Shaping a minibinder against a NUDIX domain-containing protein

The target, a NUDIX domain-containing protein from Phyllobacteriaceae: MANAPIPAVSVVLRKGDAFLLVKRGRAPNLGLWAFPGGKVEAGESLEDAVRRELLEETGLSATDYRLLRMIPLVGDWGSFHLHVFSAVANGANPTAGDDAAEVGWFAVDAMEDLPATPSTIEVAREILGQGVSLTRHDTPAGCPS

The starting design, a 63-residue minibinder: PRRFSGYVEFAQRDPAAHAAFEEADRLYDAGDIEGVRRVFRRGIRETENRQLRRVYKRLLEEV

Predicted complex (target, then binder):
């Protein structure tokens, strides 16, 4: 019998061409840099969970939450549905919280020198338009509205 | 619970990383810390992924 995937959330905040990342202080991804986020708790909506995680991990709040995508994570350890949001931070001075070892703003080039999750790098590049090599041509021109 | 299995995104994308984390878990559970270190050193030498190489380096420092 297949278990239902565990819902999780993360949030992309930008300051110019830099992204807010946290260094995970516990498993999964212990010691990796990733967007702020975590598991959805019982009785929480996705947005409530992501607001809580952002505040707990960074001390920041944000507005204009928008769901960007869901990334399924499946392996021997179980399965998660990671719901990635974007939002607009109401400040730029984060403070690392209980579950994060460190927090900071990183440009994509600096992120490549971090032990970061692959999806963190990929999402950041996609948002900045650095995914021009994802097909044999840039963005396919045959998708008119 | 496995100590190194939580690096899911690397394991999903890279069979060598998946095998390395599983081997490291087995060796760690057996108390063979030198074996764990050997696995991570091999990963550092062999991976072409900059983020994964840094993960292996950090894990090597912690064991």
């Amino acid at each position: 019998m297949a278990n239902a995937p565990i819902p999780a959330v993360s949030v992309v905040l930008r300051k110019g061409d830099a992204f807010l990342l946290v260094k995970r202080g516990r498993a999964p991804n212990l010691g990796l840099w990733a967007f702020p986020g975590g598991k959805v708790e019982a009785g929480e909506s996705l947005e409530d969970a992501v607001r809580r995680e952002l505040l707990e991990e960074t001390g920041l709040s944000a507005t204009d939450y928008r769901l960007l995508r869901m990334i399924p994570l499946v392996g021997d350890w179980g399965s998660f549905h990671l719901h990635v949001f974007s939002a607009v931070a109401n400040g730029a001075n984060p403070t690392a919280g209980d579950d994060a070892a460190e927090v900071g703003w990183f440009a994509v080039d600096a992120m490549e020198d971090l032990p970061a999750t692959p999806s963190t790098i990929e999402v950041a590049r996609e948002i900045l338009g650095q995914g021009v090599s994802l097909t044999r041509h840039d963005t396919p021109a045959g998708c008119p509205s | 619970p496995r100590r190194f299995s939580g690096y899911v995104e690397f394991a999903q994308r890279d069979p060598a990383a998946h095998a390395a984390f599983e081997e490291a878990d087995r060796l760690y559970d057996a108390g063979d810390i030198e074996g764990v270190r050997r696995v991570f050193r091999r990963g550092i030498r062999e991976t072409e992924n900059r983020q994964l190489r840094r993960v292996y380096k950090r894990l090597l420092e912690e064991v």

The site includes a target loop from A27 to L30, strand residues G31, L32 and P72 to V74, the nearby D76 and W77, and a stretch from M111 to E122 that mixes acidic and nonpolar side chains. The binder meets it with its opening loop, first helix and fourth helix. All structures and outcomes here are computed, and only experiments could confirm them.

In trial 1, what follows from R to Y at position 50, in the binder's fourth helix?

Prediction: The modelled interface deteriorates. R50 rests against the target's E112 and forms salt bridges with E112 and D113. Tyrosine has no positive charge to offer these acids, but the variant cannot be placed reliably, so the cause is uncertain.

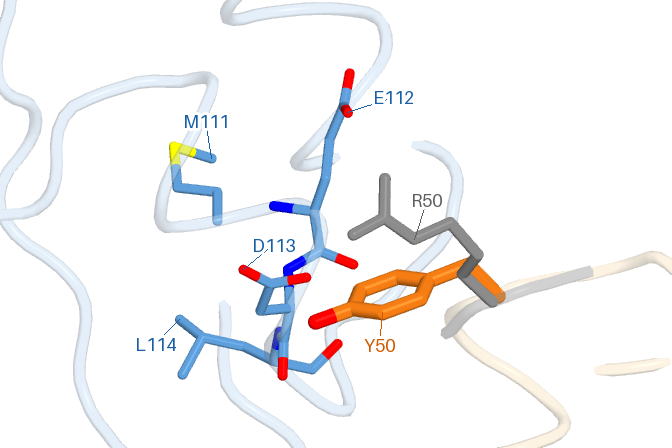
R to Y at position 50, overlaid on the earlier pose near target M111 to L114, with the old side chain gray, the new one orange and target residues blue. The close-ups each come from a single predicted structure, whose polar contacts are dashed; a bond that most other predictions lack is treated as absent in the text.

In trial 2, what does reversing a charge do, with E to K at position 9 in the first helix?

Prediction: The effect is about neutral, and the starting design stays. E9 lies against the target's L73 and P118 and hydrogen-bonds to both the backbone and side chain of S119. K9 instead pairs with target D99 in a different pose, so the tie does not show that lysine suits the original spot.

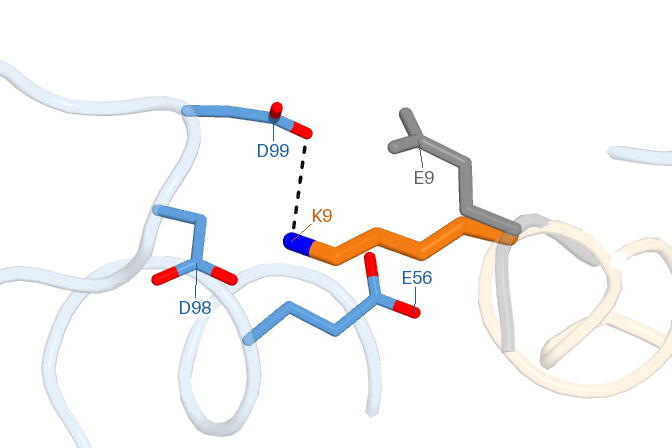
E to K at position 9 near target E56, D98 and D99, with the old binder overlaid on the new pose.

In trial 3, how does the fourth helix take R to Q at position 54?

Prediction: The modelled interface improves, making this the running best. Glutamine keeps arginine's contact with the target's D113, L114 and P115 but gives up the salt bridge and backbone hydrogen bond to D113. The binder's R50 also loses its bridge to target E112. Lost bonds do not explain a gain, though they suggest that position 54 needs no charge.

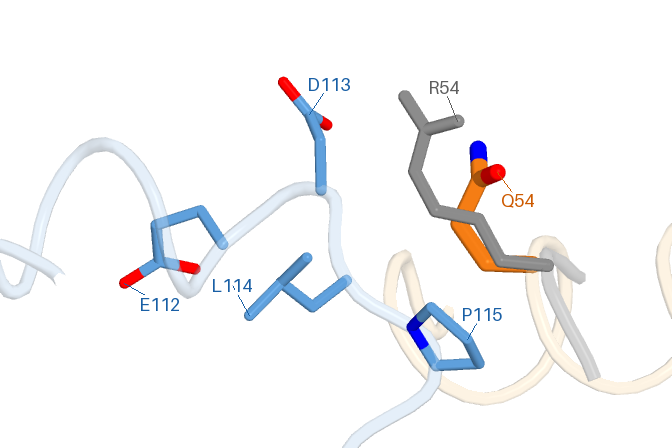
R to Q at position 54, beside target E112 to P115.

In trial 4, what comes of Q to N at position 51, in the same helix?

Prediction: The predicted effect is strongly negative, and no dependable pose emerges. Q51 hydrogen-bonds to the backbone and side chain of the target's E112 and touches I121. Asparagine carries the same amide on an arm one carbon shorter, which may leave those partners out of reach.

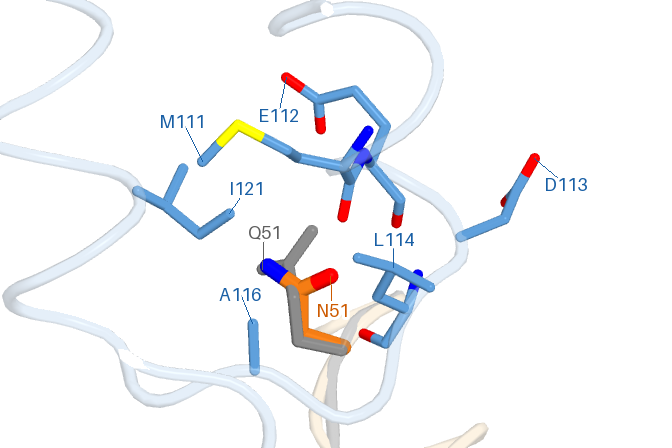
Q to N at position 51, overlaid on the earlier pose near target E112, A116 and I121.

In trial 5, what happens with R to Q at position 13, in the first helix, plus R to A at position 50?

Prediction: The modelled interface deteriorates. Q13 still touches the target's P118 but loses the salt bridge to E122, while A50 gives up E112 and D113. The binder's Q12 gains a backbone partner in target P72, and its Q51 loses the bond to the E112 side chain. Removing two charge pairs plausibly hurts, but neither substitution can be blamed alone.

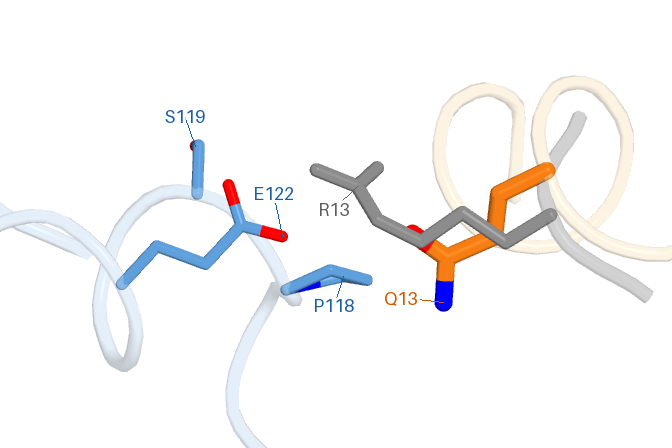
R to Q at position 13, beside target P118, S119 and E122.

In trial 6, what is the result of Q to W at position 12, in the first helix?

Prediction: The predicted effect is heavily negative. Q12 sits against the target's V74 and hydrogen-bonds to its backbone. A large, rigid indole may be unable to approach the strand as a slender amide does, although the variant has no trustworthy pose to confirm this.

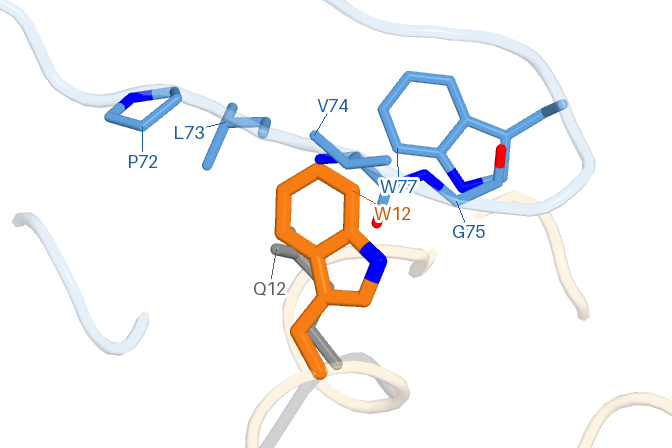
Q to W at position 12, overlaid on the earlier pose near target P72 to G75 and W77.

In trial 7, what do two rings bring, with E to Y at position 9 and Q to H at position 51?

Prediction: The modelled interface deteriorates sharply, leaving the pose unresolved. The original side chains are flexible and hydrogen-bond to the target, E9 at S119 and Q51 at E112. Rings may not reproduce that geometry, but their separate effects are unknown.

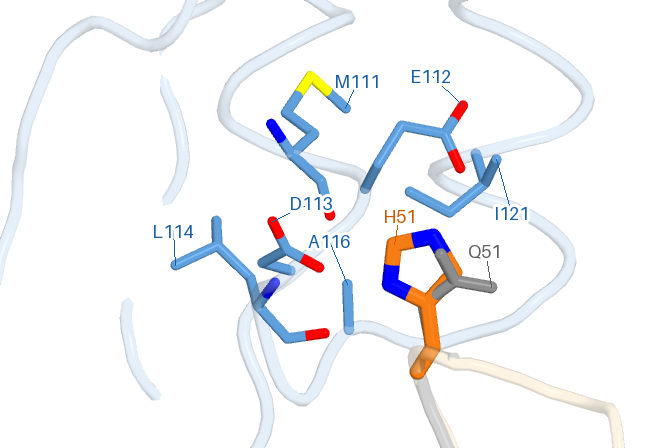
Q to H at position 51, overlaid on the earlier pose near target E112, A116 and I121.

In trial 8, what about V to L at position 8, in the first helix?

Prediction: The effect is essentially neutral, so valine stays. V8 touches the target's W77, and leucine reaches P28 and F80 as well. The binder's Q12, H18 and Q51 also pick up contacts with target P72, D76 and A116, respectively. More contact does not automatically make a better design.

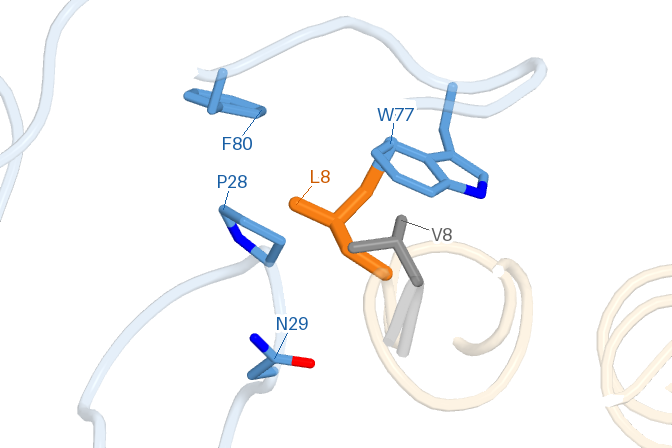
V to L at position 8, beside target P28, N29, W77 and F80.

In trial 9, how does the design respond to R to H at position 13 with E to D at position 22, in the second helix?

Prediction: The predicted effect is markedly negative, with no reliable placement. R13 touches the target's P118 and pairs with E122, whereas the binder's E22 has no lasting partner. The shorter, mostly uncharged histidine is therefore the likelier suspect, though the trial does not isolate it.

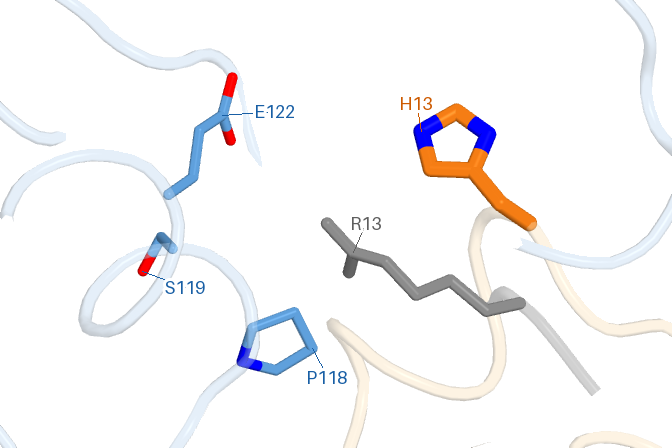
R to H at position 13, near target P118, S119 and E122.

In trial 10, what follows from G to Q at position 6, in the opening loop, together with Q to L at position 54?

Prediction: The modelled interface improves greatly, and both substitutions enter the running best. G6 offers only a backbone-to-backbone hydrogen bond with the target's N29. Q6 keeps it, adds bonds to the backbone of N29 and L30, and nestles against A27, P28 and L30. L54 covers target D113, L114 and P115 as glutamine does, but with a nonpolar surface that may suit the leucine and proline. Elsewhere, the binder's Q12 gains a bond to the target's P72 backbone and its Q51 loses one to the E112 side chain. The credit belongs to the pair.

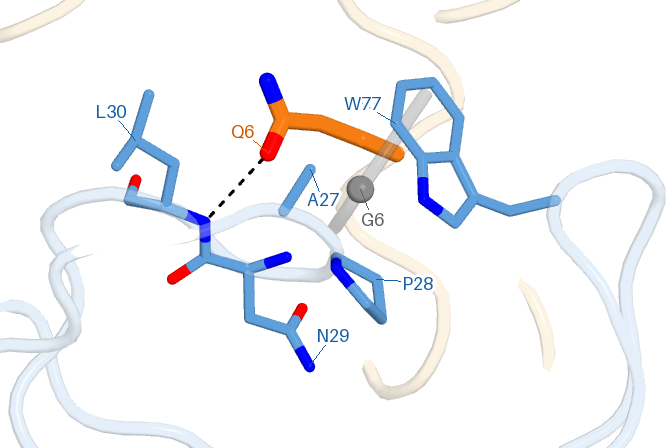
G to Q at position 6, beside target A27 to L30 and W77.

In trial 11, what does E to R at position 22 change?

Prediction: The modelled interface holds level, and glutamate stays. In the running best, E22 lies near the like-charged target residue D76, and arginine turns that into a salt bridge. The pairing may be too exposed to water to count for much.

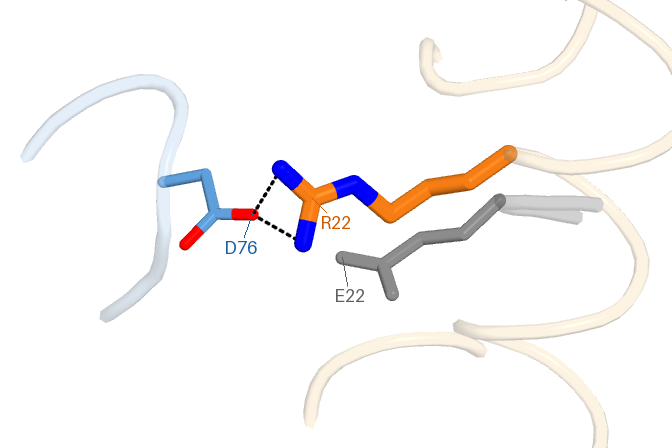
E to R at position 22, beside target D76.

In trial 12, how does V to R at position 8 fare?

Prediction: The effect is about neutral, so valine remains. Like leucine, arginine extends the contact from the target's W77 to P28 and F80. Meanwhile the binder's Q6 loses its backbone-to-backbone bond with target N29, and its F10 leaves target L32. Position 8 appears tolerant, with little reward for extra reach.

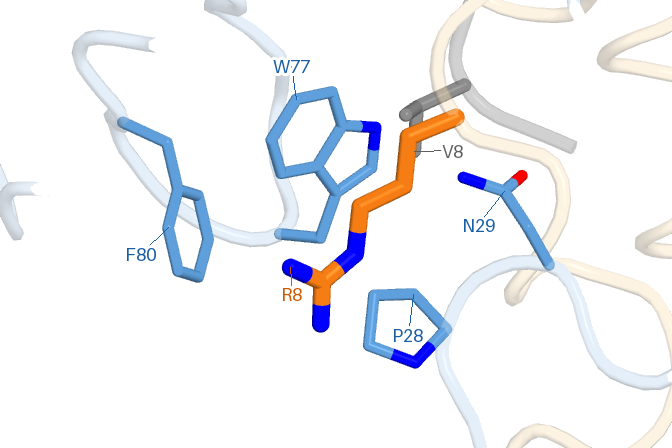
V to R at position 8, beside target P28, N29, W77 and F80.

In trial 13, what comes of R to P at position 2, in the opening loop?

Prediction: There is no appreciable change, and the substitution is dropped. R2 only grazes the target's W77, while P2 settles against it and the binder's P1 joins in. Proline rings pack well on aromatics, but perhaps contribute little at a mobile chain end.

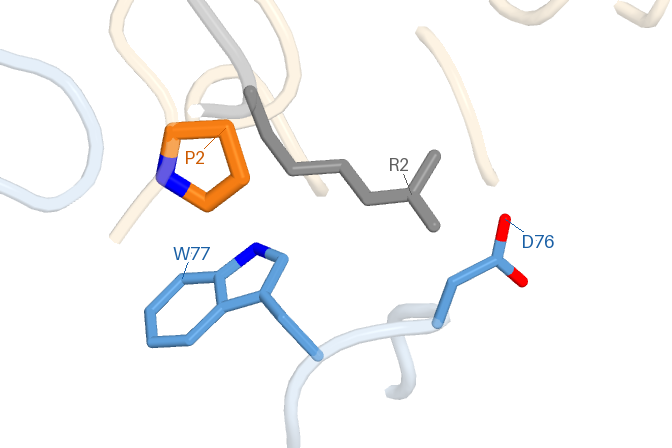
R to P at position 2, beside target D76 and W77.

In trial 14, what happens with E to D at position 9?

Prediction: The predicted effect is negative. Aspartate keeps both hydrogen bonds to the target's S119 and the contacts with T117 and P118, but no longer touches L73. With the charge unchanged, glutamate's extra carbon seems to matter for spanning this site.

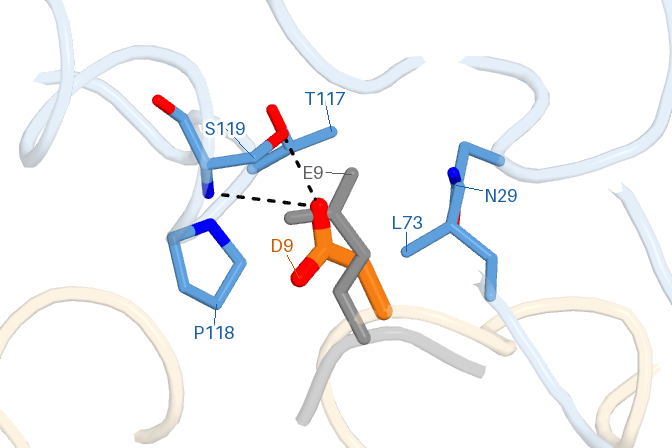
E to D at position 9, beside target L73 and T117 to S119.

In trial 15, what is the effect of R to M at position 58, in the fourth helix?

Prediction: The modelled interface improves, and methionine joins the running best. R58 sits near another positive charge, the target's K23. M58 removes that pairing and lies against target G31, L32 and P115. Relief of repulsion and a flexible, nonpolar fit probably both help.

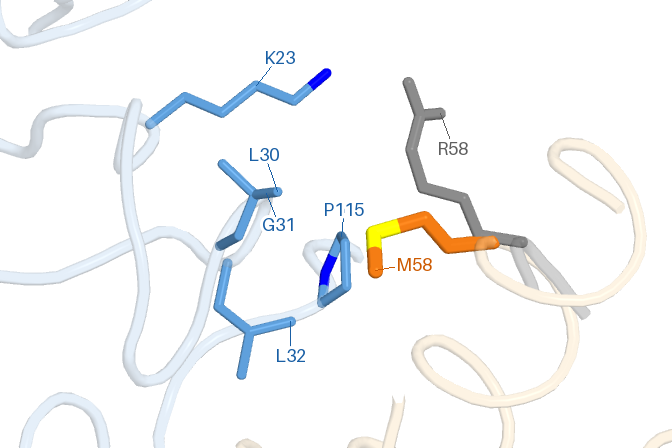
R to M at position 58, beside target K23, G31, L32 and P115.

In trial 16, what does R to H at position 50 do?

Prediction: The effect is roughly neutral, and arginine is kept. Histidine trades the packing on the target's E112 and the salt bridge to D113 for a hydrogen bond to the E112 backbone. The binder's E9 gains contact with target S119, and its Q51 bonds to the target's A116 backbone. These gains may offset the lost charge pair.

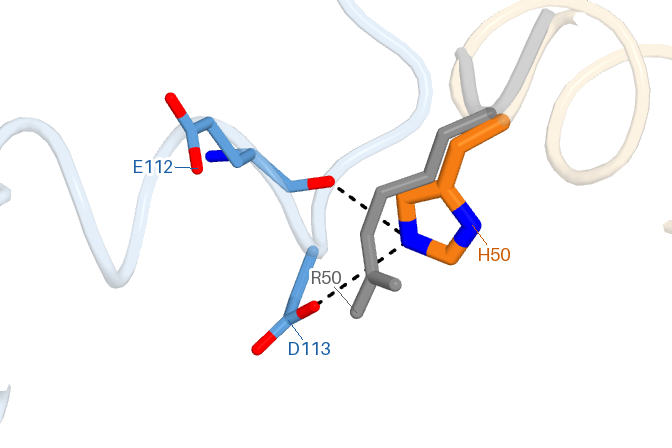
R to H at position 50, beside target E112 and D113.

In trial 17, how do R to L at position 13 and L to S at position 54 fare together?

Prediction: The modelled interface is about as good as before, and neither is adopted. L13 retains the target's P118 without the bridge to E122. S54 packs only against target P115 but hydrogen-bonds to the D113 backbone. Neither that bridge nor the leucine at 54 looks indispensable, although one substitution could mask the other.

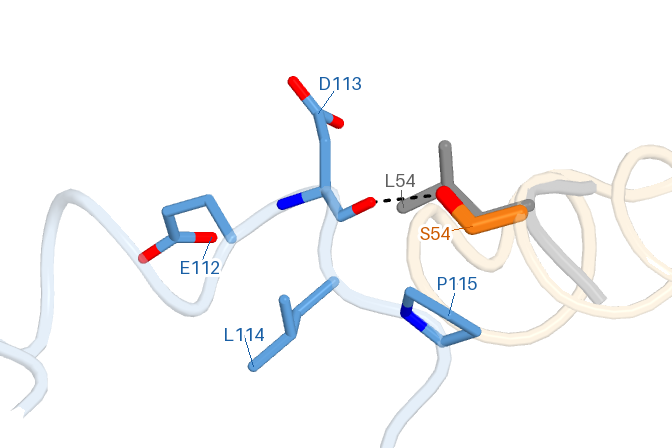
L to S at position 54, beside target E112 to P115.

In trial 18, what results from E to W at position 9?

Prediction: The modelled interface deteriorates severely. Tryptophan still touches the target's L73 and P118 but loses both hydrogen bonds to S119, while the binder's Q51 gains one to the target's A116 backbone. Bulk apparently cannot stand in for a well-placed carboxylate in this pose.

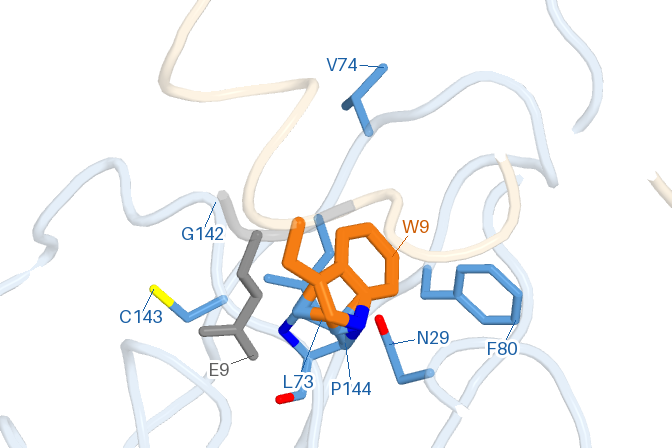
E to W at position 9, near target N29, L73, V74, F80 and G142 to P144.

In trial 19, what about P to T at position 1, the tip of the opening loop?

Prediction: The effect is close to neutral, and proline stays. Neither residue holds a steady contact with the target. The binder's R50 stops packing against target E112, at no evident cost.

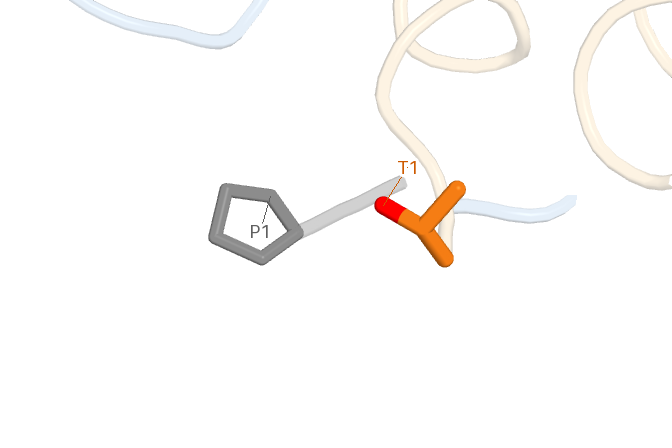
P to T at position 1, with the old binder overlaid on the new pose and no target residue close enough to draw.

The best design overall comes from trial 15 and differs from the start by Q6, L54 and M58. Its modelled interface is much improved and confidently placed.

The final sequence: PRRFSQYVEFAQRDPAAHAAFEEADRLYDAGDIEGVRRVFRRGIRETENRQLRLVYKMLLEEV

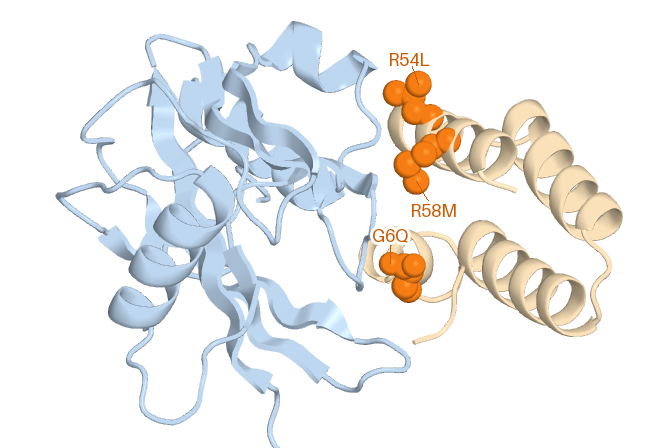
The final complex, with the target pale blue, the binder pale orange and the side chains that differ from the start as orange spheres.

What, then, does this target want? The predictions favor slender polar side chains that reach its backbone: the binder's E9 at target S119, Q12 at V74 and Q51 at E112. They also favor binder Q6 against the target's A27 to L30 loop, a gain seen only together with L54. Around target L32, P115 and P118 they favor largely nonpolar cover, supplied by the binder's Y7, F10, L54, V55 and M58, although only the last three lie in the fourth helix and Y7, F10 and V55 are never varied.

Binder R13 and R50 complement target E122 and D113, though each can be replaced in some settings. Extra contacts at binder positions 2, 8 and 22 bring no predicted benefit. The predictions argue against shortening the side chains at binder positions 9 and 51, placing tryptophan at 9 or 12 or tyrosine at 50, and keeping arginine at 54 or, near the target's K23, at 58.